Designing a minibinder for a bacterial Mrr domain protein

The target is a bacterial restriction endonuclease type IV Mrr domain-containing protein, possibly just one domain of it.

Target sequence: MAERLRSWIVEVLEHHRPLLAVAVRQRAKFEGWLKFELAVYAEEHGATGVEVETASDLGSRSDLSFNYDGKRYDIELKTCNTNYRMSGVLDCTRPITKNIASVVIDGKKLRQCSGDGIVAFCLFPVKAGDGQWIDYLNRIGSELGVSLSEREHTSRVTVPVRDGHRADIVVATFIVKGAGAAVASATVVGP

Starting binder sequence: DLEELRDAIFSAYEESLARVSPAEFVEFFRAFFESLIENNPNDPAKRRAYAELFDEIAARIRRRQ

Folding the sequences together gives this model.
């Protein structure tokens, strides 16, 4: 399911490249938009009982949940900025460590839900050919006690940002609860 | 950025019309526009332009239901 969800996110993002060009240039938080677009896409592609967390929820529910092939899935979705300086993109000084912590919190929350739990996040901007962001994926995996790799758990969407410059959005999805959870060599999971 | 953003949002709305209400579609973009404004703390003209664009989009979408 995580791989299917990742392909759905990639399709939604690729269909909306003009919007994403502005979002990436301005480092906009587009998870609210993506959550609703992904809910619509999932329903069109065989998901049932699709539910979306509203802005009024106080973090007690998953961002998105649905049934697919007789199983219930709970998804936490984040759009995470890097602080990488990039031509055509608004400068950012905020540390990326808060984004890492936020994703880890979501993963731990999902382990307490009744359905199978999937973490999804979009990391941007990332420069083409740059592997610096992989350290963040590894830290998330270590904190959650799951084995994550670029090859198995990520995809890229390339977005034109300005004047021939391009930026990548890295889409990552992985199961933290249920069948097919990517459990690495067991590591101590923090409290 | 304003014209490009306006065109992109209305293109997205036209494709999603049958699946979401106007009120739901506007809610998709509230945090989006809030972050655009927050990320430009030293540019009052840009902050105002994004706020006005959000209001314009919301008004136009409600009229088209």
């Amino acid at each position: 399911m995580a791989e299917r969800l990742r392909s759905w996110i990639v399709e939604v993002l690729e269909h909306h490249r003009p919007l994403l060009a502005v979002a990436v240039r301005q480092r906009a938080k587009f998870e609210g938009w993506l959550k609703f677009e992904l809910a619509v896409y999932a329903e069109e592609h065989g998901a049932t009982g699709v539910e979306v967390e509203t802005a009024s929820d106080l973090g007690s529910r998953s961002d998105l949940s649905f049934n697919y092939d007789g199983k219930r899935y709970d998804i936490e979705l984040k759009t995470c900025n890097t602080n990488y300086r990039m031509s055509g993109v608004l400068d950012c000084t905020r540390p990326i460590t808060k984004n890492i912590a936020s994703v880890v919190i979501d993963g731990k929350k999902l382990r307490q839900c009744s359905g199978d739990g999937i973490v999804a996040f979009c990391l941007f901007p990332v420069k083409a050919g740059d592997g610096q962001w992989i350290d963040y994926l590894n830290r998330i995996g270590s904190e959650l006690g799951v084995s994550l790799s670029e090859r198995e758990h990520t995809s890229r969407v390339t977005v034109p940002v300005r004047d021939g410059h391009r930026a990548d959005i890295v889409v990552a999805t992985f199961i933290v609860k249920g069948a097919g959870a990517a459990v690495a060599s067991a590591t101590v999971v923090g409290p | 950025d304003l014209e490009e953003l306006r065109d992109a949002i209305f293109s997205a709305y036209e494709e999603s019309l049958a699946r979401v209400s106007p009120a739901e579609f506007v809610e998709f973009f509230r945090a989006f526009f809030e972050s655009l404004i927050e990320n430009n703390p030293n540019d009052p003209a840009k902050r105002r332009a994004y706020a006005e664009l959000f209001d314009e989009i919301a008004a136009r979408i409600r009229r088209r239901q």

Nothing here was tested at the bench: all structures and all effects on binding are a model's predictions.

Candidate 1. The swap L36I is computed to be favorable. In the binder's second helix, Leu36 rests against target Gln26 and Ala28, and isoleucine keeps both partners while branching closer to the backbone. The differences appear nearby: binder Asn39 now leans on target Leu90, and Lys46 takes over from Asn40 in hydrogen bonding to target Gln26. The new shape may let this end of the helix settle better. This design becomes the baseline.

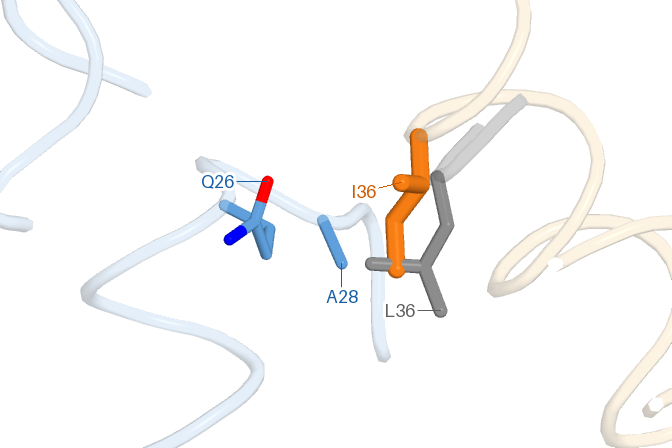
L36I with target Gln26 and Ala28; in the close-ups, the old side chain is gray, the new one orange and the target's residues blue. These views use one predicted model apiece and draw its polar contacts as dashes; the text follows the consensus of the predictions, so the two can differ.

Candidate 2. With P41R, predicted affinity holds steady. Binder Pro41 lies in the loop after the second helix and has no lasting contact with the target. Arginine adds length and a positive charge but finds no partner either. The baseline keeps proline.

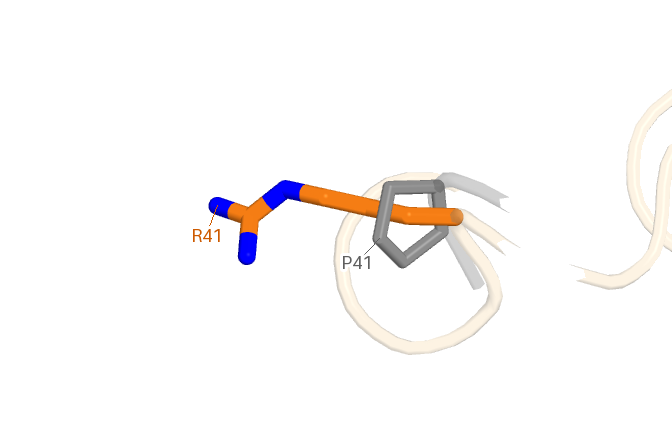
P41R, with no target residue near enough to draw.

Candidate 3. Predicted affinity rises with A12I. Ala12, in the binder's first helix, only grazes target His16, Trp33 and Glu37, whereas isoleucine packs against His16, Leu19 and Trp33. The likely explanation is that alanine's methyl group leaves room beside a largely nonpolar patch, and the larger hydrocarbon fills it. Ile12 joins Ile36 in the baseline.

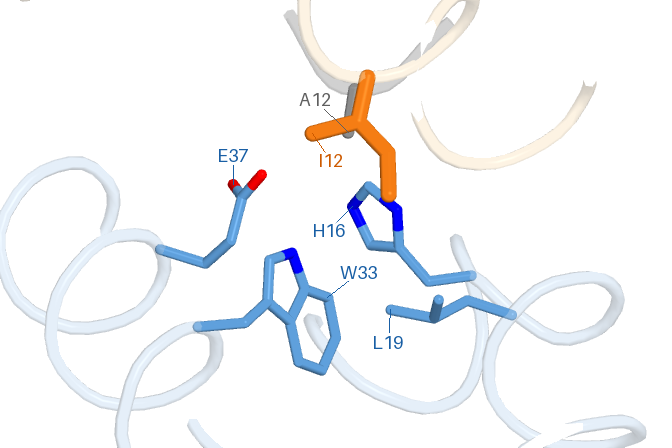
A12I with target His16, Leu19, Trp33 and Glu37.

Candidate 4. F10L is computed to be neutral. Although position 10 shares a helix with binder Ile12, neither phenylalanine nor leucine makes steady contact with the target from there. Exchanging one hydrophobic side chain for another seems to be tolerated, and the swap is not carried forward.

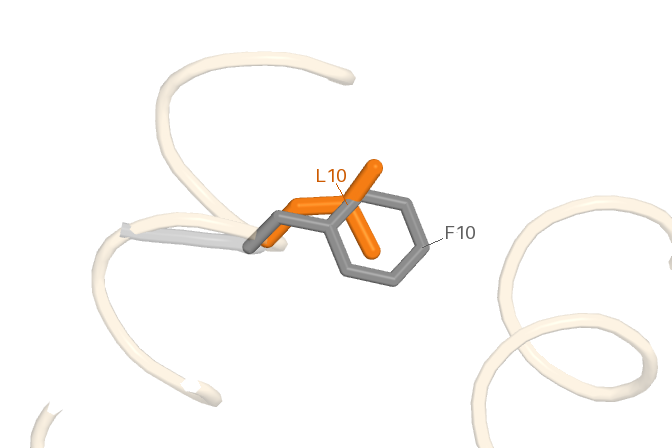
F10L, with no target residue in range.

Candidate 5. F29Y, N40A and Y50F together make predicted affinity fall sharply. In the baseline, Phe29 of the binder's second helix packs against target Leu19 and Trp33, while loop residue Asn40 brushes target Gln26 and Leu90, and Tyr50 of the third helix brushes Gln26. The model cannot place this variant reliably, so there are no new contacts to compare. Tyrosine's hydroxyl could be awkward against a nonpolar surface, but the other two swaps remove polar groups that might matter, and none can be blamed alone. All three are dropped.

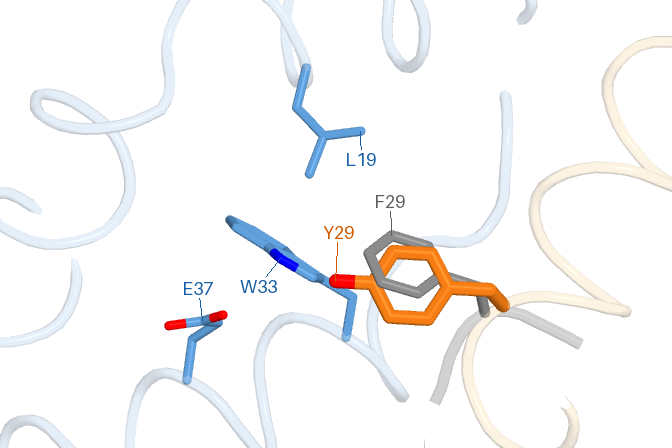
F29Y with target Leu19, Trp33 and Glu37.

Candidate 6. R19N leaves predicted affinity about where it was. From the loop after the binder's first helix, Arg19 lies against target Val40 and forms a salt bridge with Glu44. The shorter, uncharged asparagine holds neither, and binder Ile12 also loses its packing with target His16. Salt bridges exposed to water often contribute little, which may be why the loss goes unpunished. Arg19 stays.

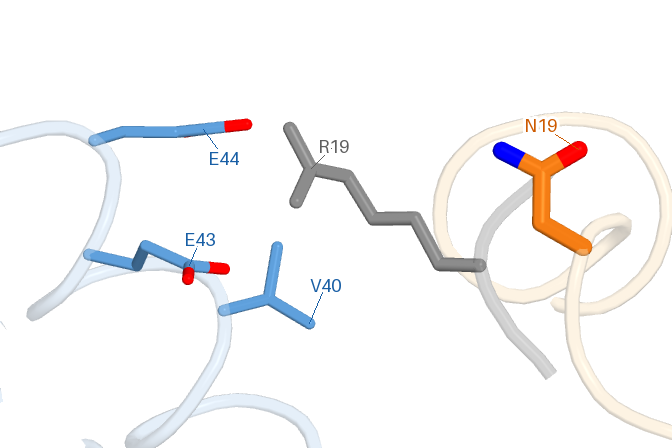
R19N with target Val40, Glu43 and Glu44.

Candidate 7. The combination of E3D, S16R and A31P is computed to be favorable. In the binder's first helix, Ser16 packs against target Phe36; arginine instead forms a salt bridge with target Glu37 and lies along Val40. That suits a side chain with a charged tip and a hydrocarbon stem. Position 3, in the same helix, has no steady target contact before or after, and position 31, in the second helix, only skims target Lys29 as either alanine or proline. Arg16 is the most visible explanation, but it is never tested alone, and proline could act through the helix's shape. All three swaps enter the baseline.

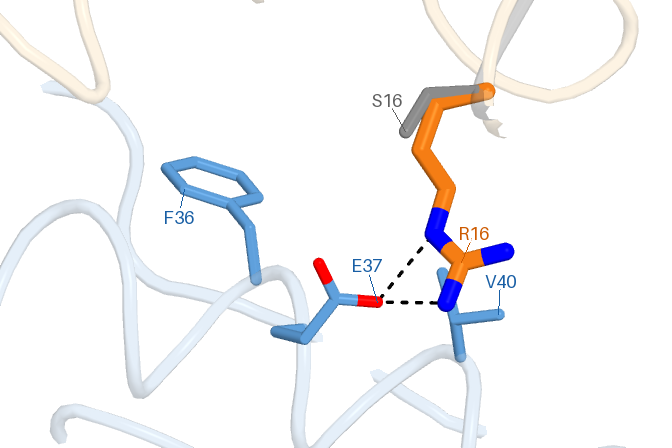
S16R with target Phe36, Glu37 and Val40.

Candidate 8. F29M makes no clear difference to predicted affinity. Methionine keeps the contact that binder Phe29 has with target Trp33 but gives up Leu19, and binder Ile12 slips off target His16. A flexible nonpolar side chain can apparently stand in for the aromatic ring here. With nothing gained, the baseline retains Phe29.

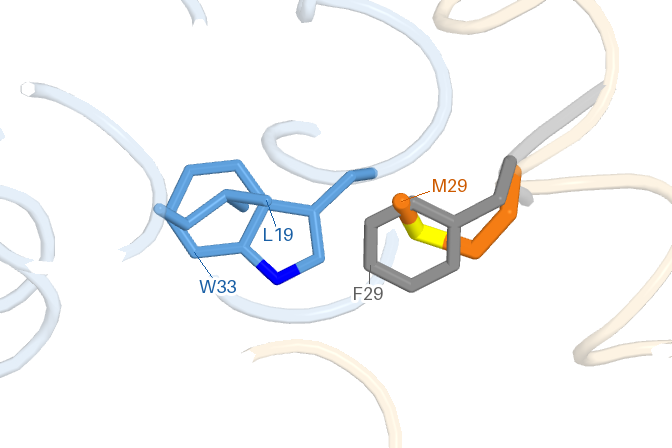
F29M with target Leu19 and Trp33.

Candidate 9. For F28I, the computed effect is again neutral. Phe28, in the binder's second helix, packs against target Phe36, and its backbone hydrogen bonds to that of Trp33. Isoleucine packs against both residues but lacks the hydrogen bond, and binder Phe32 loses contact with target Val22. The gains and losses may roughly cancel, suggesting that a different nonpolar shape can serve. Phe28 remains.

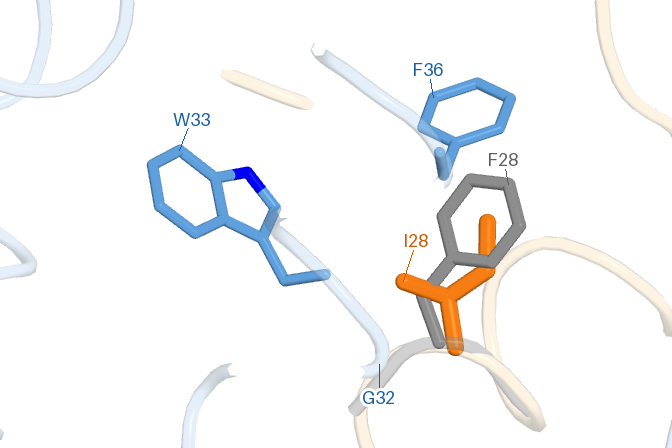
F28I with target Gly32, Trp33 and Phe36.

Candidate 10. P41R, now made on the current baseline, leaves predicted affinity essentially unchanged. As before, neither proline nor arginine engages the target from this binder loop. The swaps adopted since candidate 2 have given the charge nothing to pair with, and it is set aside.

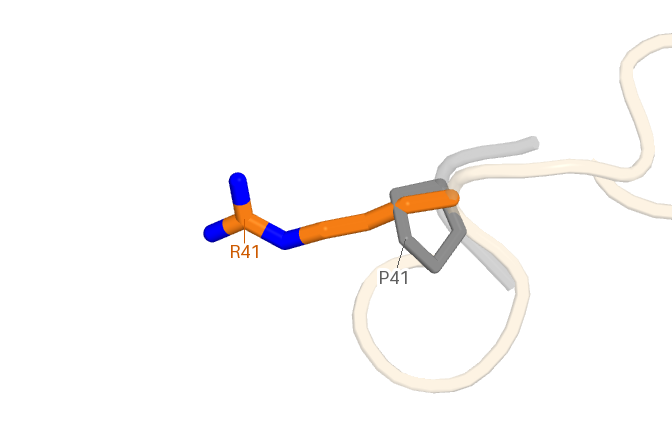
P41R on the current baseline, with no target residue close enough to show.

Candidate 11. A8V, F29R and S35I are computed to be strongly unfavorable as a set. All three alter interface positions: binder Ala8, in the first helix, fits against target Pro18 and Leu19; Phe29 covers target Leu19 and Trp33; and Ser35, in the second helix, touches target Lys29 and hydrogen bonds to its backbone. No trustworthy binding arrangement emerges for the variant. Valine may crowd a tight spot, arginine would bring charge to a nonpolar patch, and isoleucine cannot make serine's side-chain hydrogen bond. Any of these could contribute, and the baseline stands.

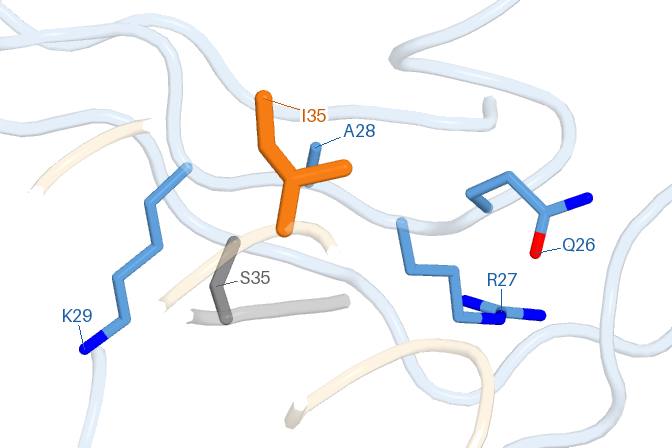
S35I, laid onto the baseline's pose, with target Gln26, Arg27, Ala28 and Lys29.

Candidate 12. Predicted affinity barely moves with A23D. Binder position 23, early in the second helix, has no steady target contact as alanine or aspartate. The added negative charge presumably stays in water, where it neither helps nor interferes. The swap is not adopted.

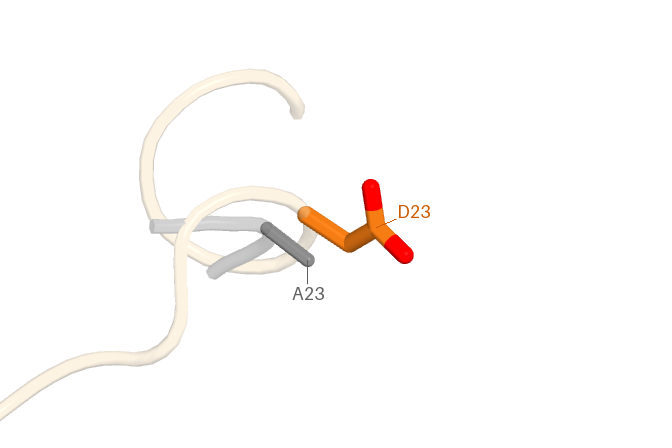
A23D, with no target residue nearby to draw.

Candidate 13. With F32H, predicted affinity falls. Phe32, in the binder's second helix, nestles among target Leu19, Val22, Ala23, Ala28 and Phe30. Histidine keeps Ala23 and Ala28, packs against and hydrogen bonds to Trp33, and gains a backbone hydrogen bond with Lys29, but it loses Leu19, Val22 and Phe30. The surroundings shift too: binder Ala8 leaves target Pro18, Ile12 leaves target Leu19, and binder Glu15 comes near the like-charged target Glu37. Binder Phe25 and Ser35 pick up packing with target Phe36 and Ala28, respectively. The new contacts apparently cannot repay the loss of a hydrophobic ring in a hydrophobic pocket, so Phe32 is kept.

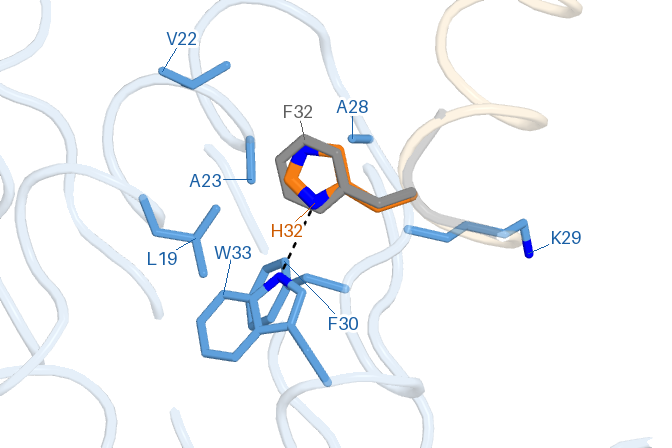
F32H with target Leu19, Val22, Ala23, Ala28, Lys29, Phe30 and Trp33.

Candidate 14. R19Q has no appreciable effect on predicted affinity. In this baseline, binder Arg19 packs against target Val40 and forms salt bridges with both Glu43 and Glu44. Neutral glutamine gives these up and only grazes target Phe36. As with asparagine, the result suggests that these charge pairs add little. The baseline is unchanged.

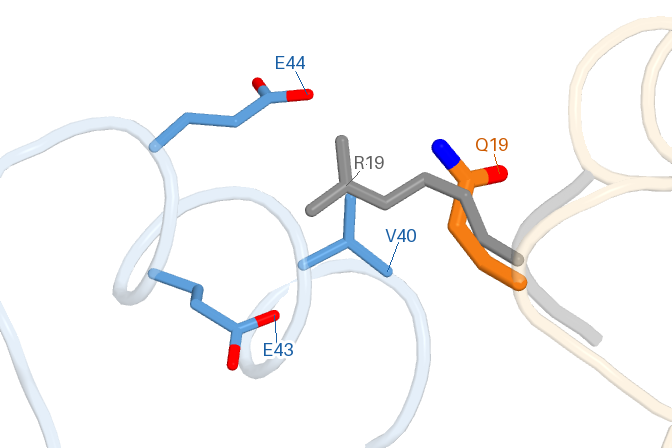
R19Q with target Val40, Glu43 and Glu44.

Candidate 15. The charge reversal E38R is computed to be neutral. Near the end of the binder's second helix, Glu38 makes only glancing contact with target Arg94, and arginine is just as loosely associated with target Lys29. Both target residues are positive, but the contacts seem too marginal for the sign of the charge to matter. Glu38 stays.

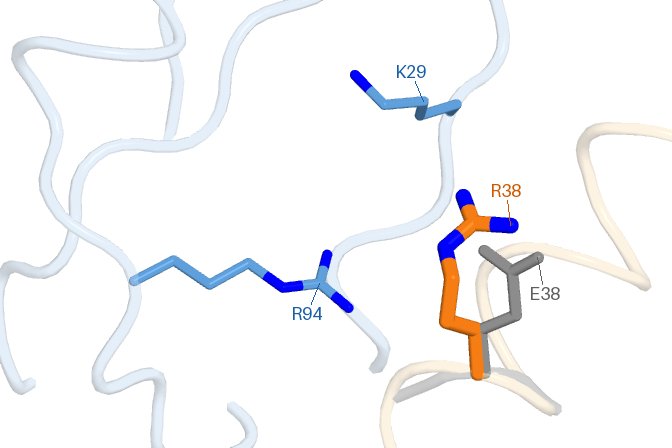
E38R with target Lys29 and Arg94.

Candidate 16. Predicted affinity falls steeply when R19W, F32D and K46N are combined. These remove binder Arg19's salt bridges, Phe32's nonpolar packing, and the hydrogen bond from Lys46, in the third helix, to target Gln26. The model finds no dependable way to seat the variant. Aspartate at 32 is the leading suspect, since burying a charge is costly and even histidine is unfavorable there, but the three effects cannot be separated. None is kept.

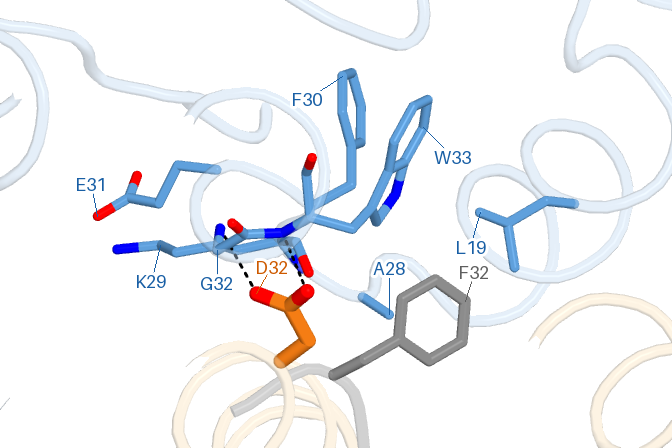
F32D with target Leu19, Ala28, Lys29, Phe30, Glu31, Gly32 and Trp33.

Candidate 17. R19Y yields much the same predicted affinity as the baseline. Tyrosine at this binder loop position gives up the salt bridges with target Glu43 and Glu44 and packs against Phe36 and Val40. Since asparagine and glutamine do equally well without that packing, the position appears permissive. Arg19 is retained.

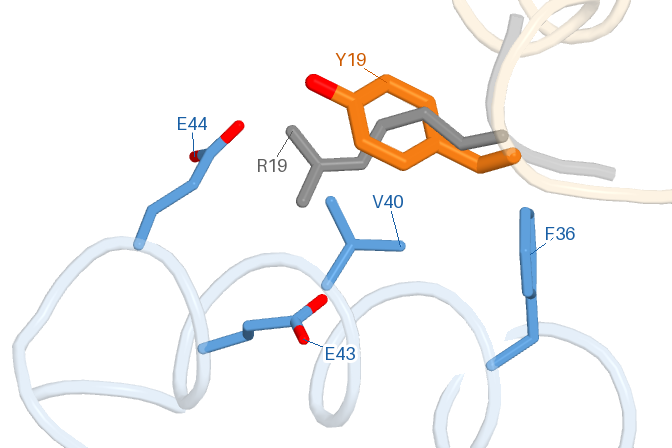
R19Y with target Phe36, Val40, Glu43 and Glu44.

Candidate 18. L5K is computed to be highly unfavorable. Leu5, in the binder's first helix, packs against target Val22, and lysine still does. However, binder Asp1 loses its hydrogen bond to target Gln26 and its salt bridge with Arg162, and binder Glu4 loses its salt bridge with target Arg25; only a hydrogen bond from binder Asn40 to Gln26 is gained. A positive charge near the target's arginines, in place of a fully nonpolar side chain, may unsettle the start of the helix. The baseline keeps Leu5.

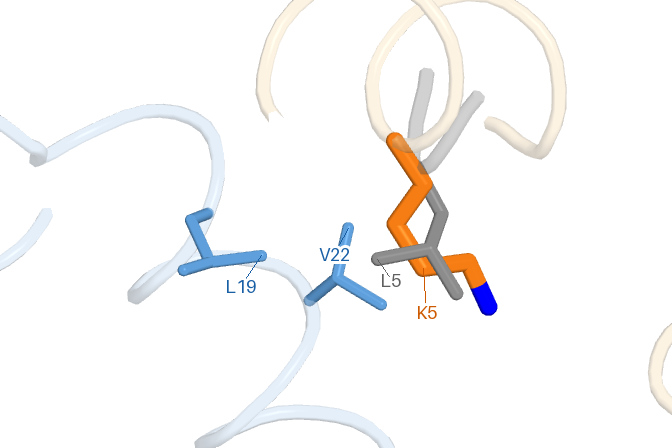
L5K with target Leu19 and Val22.

The best design overall is candidate 7, which carries E3D, A12I, S16R, A31P and L36I. Its predicted affinity is far above that of the starting binder, and the model is confident in its interface.

Final binder sequence: DLDELRDAIFSIYEERLARVSPAEFVEFFRPFFESIIENNPNDPAKRRAYAELFDEIAARIRRRQ

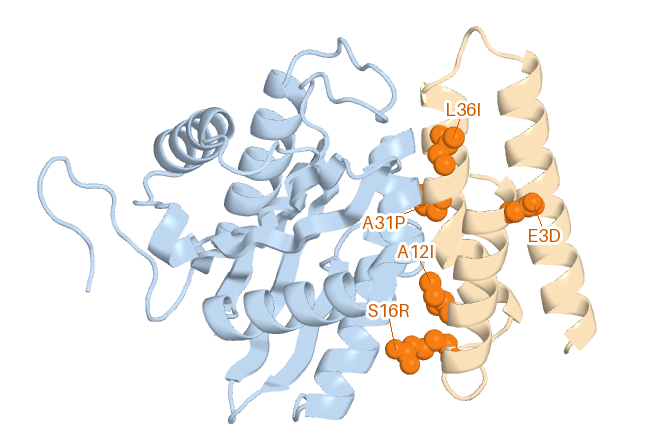
The whole final complex, with the target pale blue, the binder pale orange and the side chains that differ from the start as orange spheres.

The predictions favor a binder that covers the target's nonpolar surface around Leu19, Val22, Phe30 and Trp33 with its first two helices. The clearest preferences are phenylalanine at binder position 32, leucine at 5, isoleucine over alanine at 12, and isoleucine over leucine at 36. Positions 28 and 29 suit bulky nonpolar side chains, with isoleucine and methionine, respectively, serving about as well as phenylalanine. Small residues at 8 and 35 are the cautious choice, though neither position is tested alone.

Around that core, the favored design matches the target's polar groups. Binder Asp1 and Glu4 face target Arg25, with Asp1 also reaching Arg162; Ser35, Asn39 and Lys46 hydrogen bond to the stretch from target Gln26 to Lys29; and Arg16 pairs with target Glu37, although its benefit is seen only alongside two other swaps. The swaps tried singly at binder positions 10, 19, 23, 38 and 41 make little difference. The predictions argue against a polar side chain at 32 or a positive charge at 5 and, less certainly, against polar or charged groups at 29.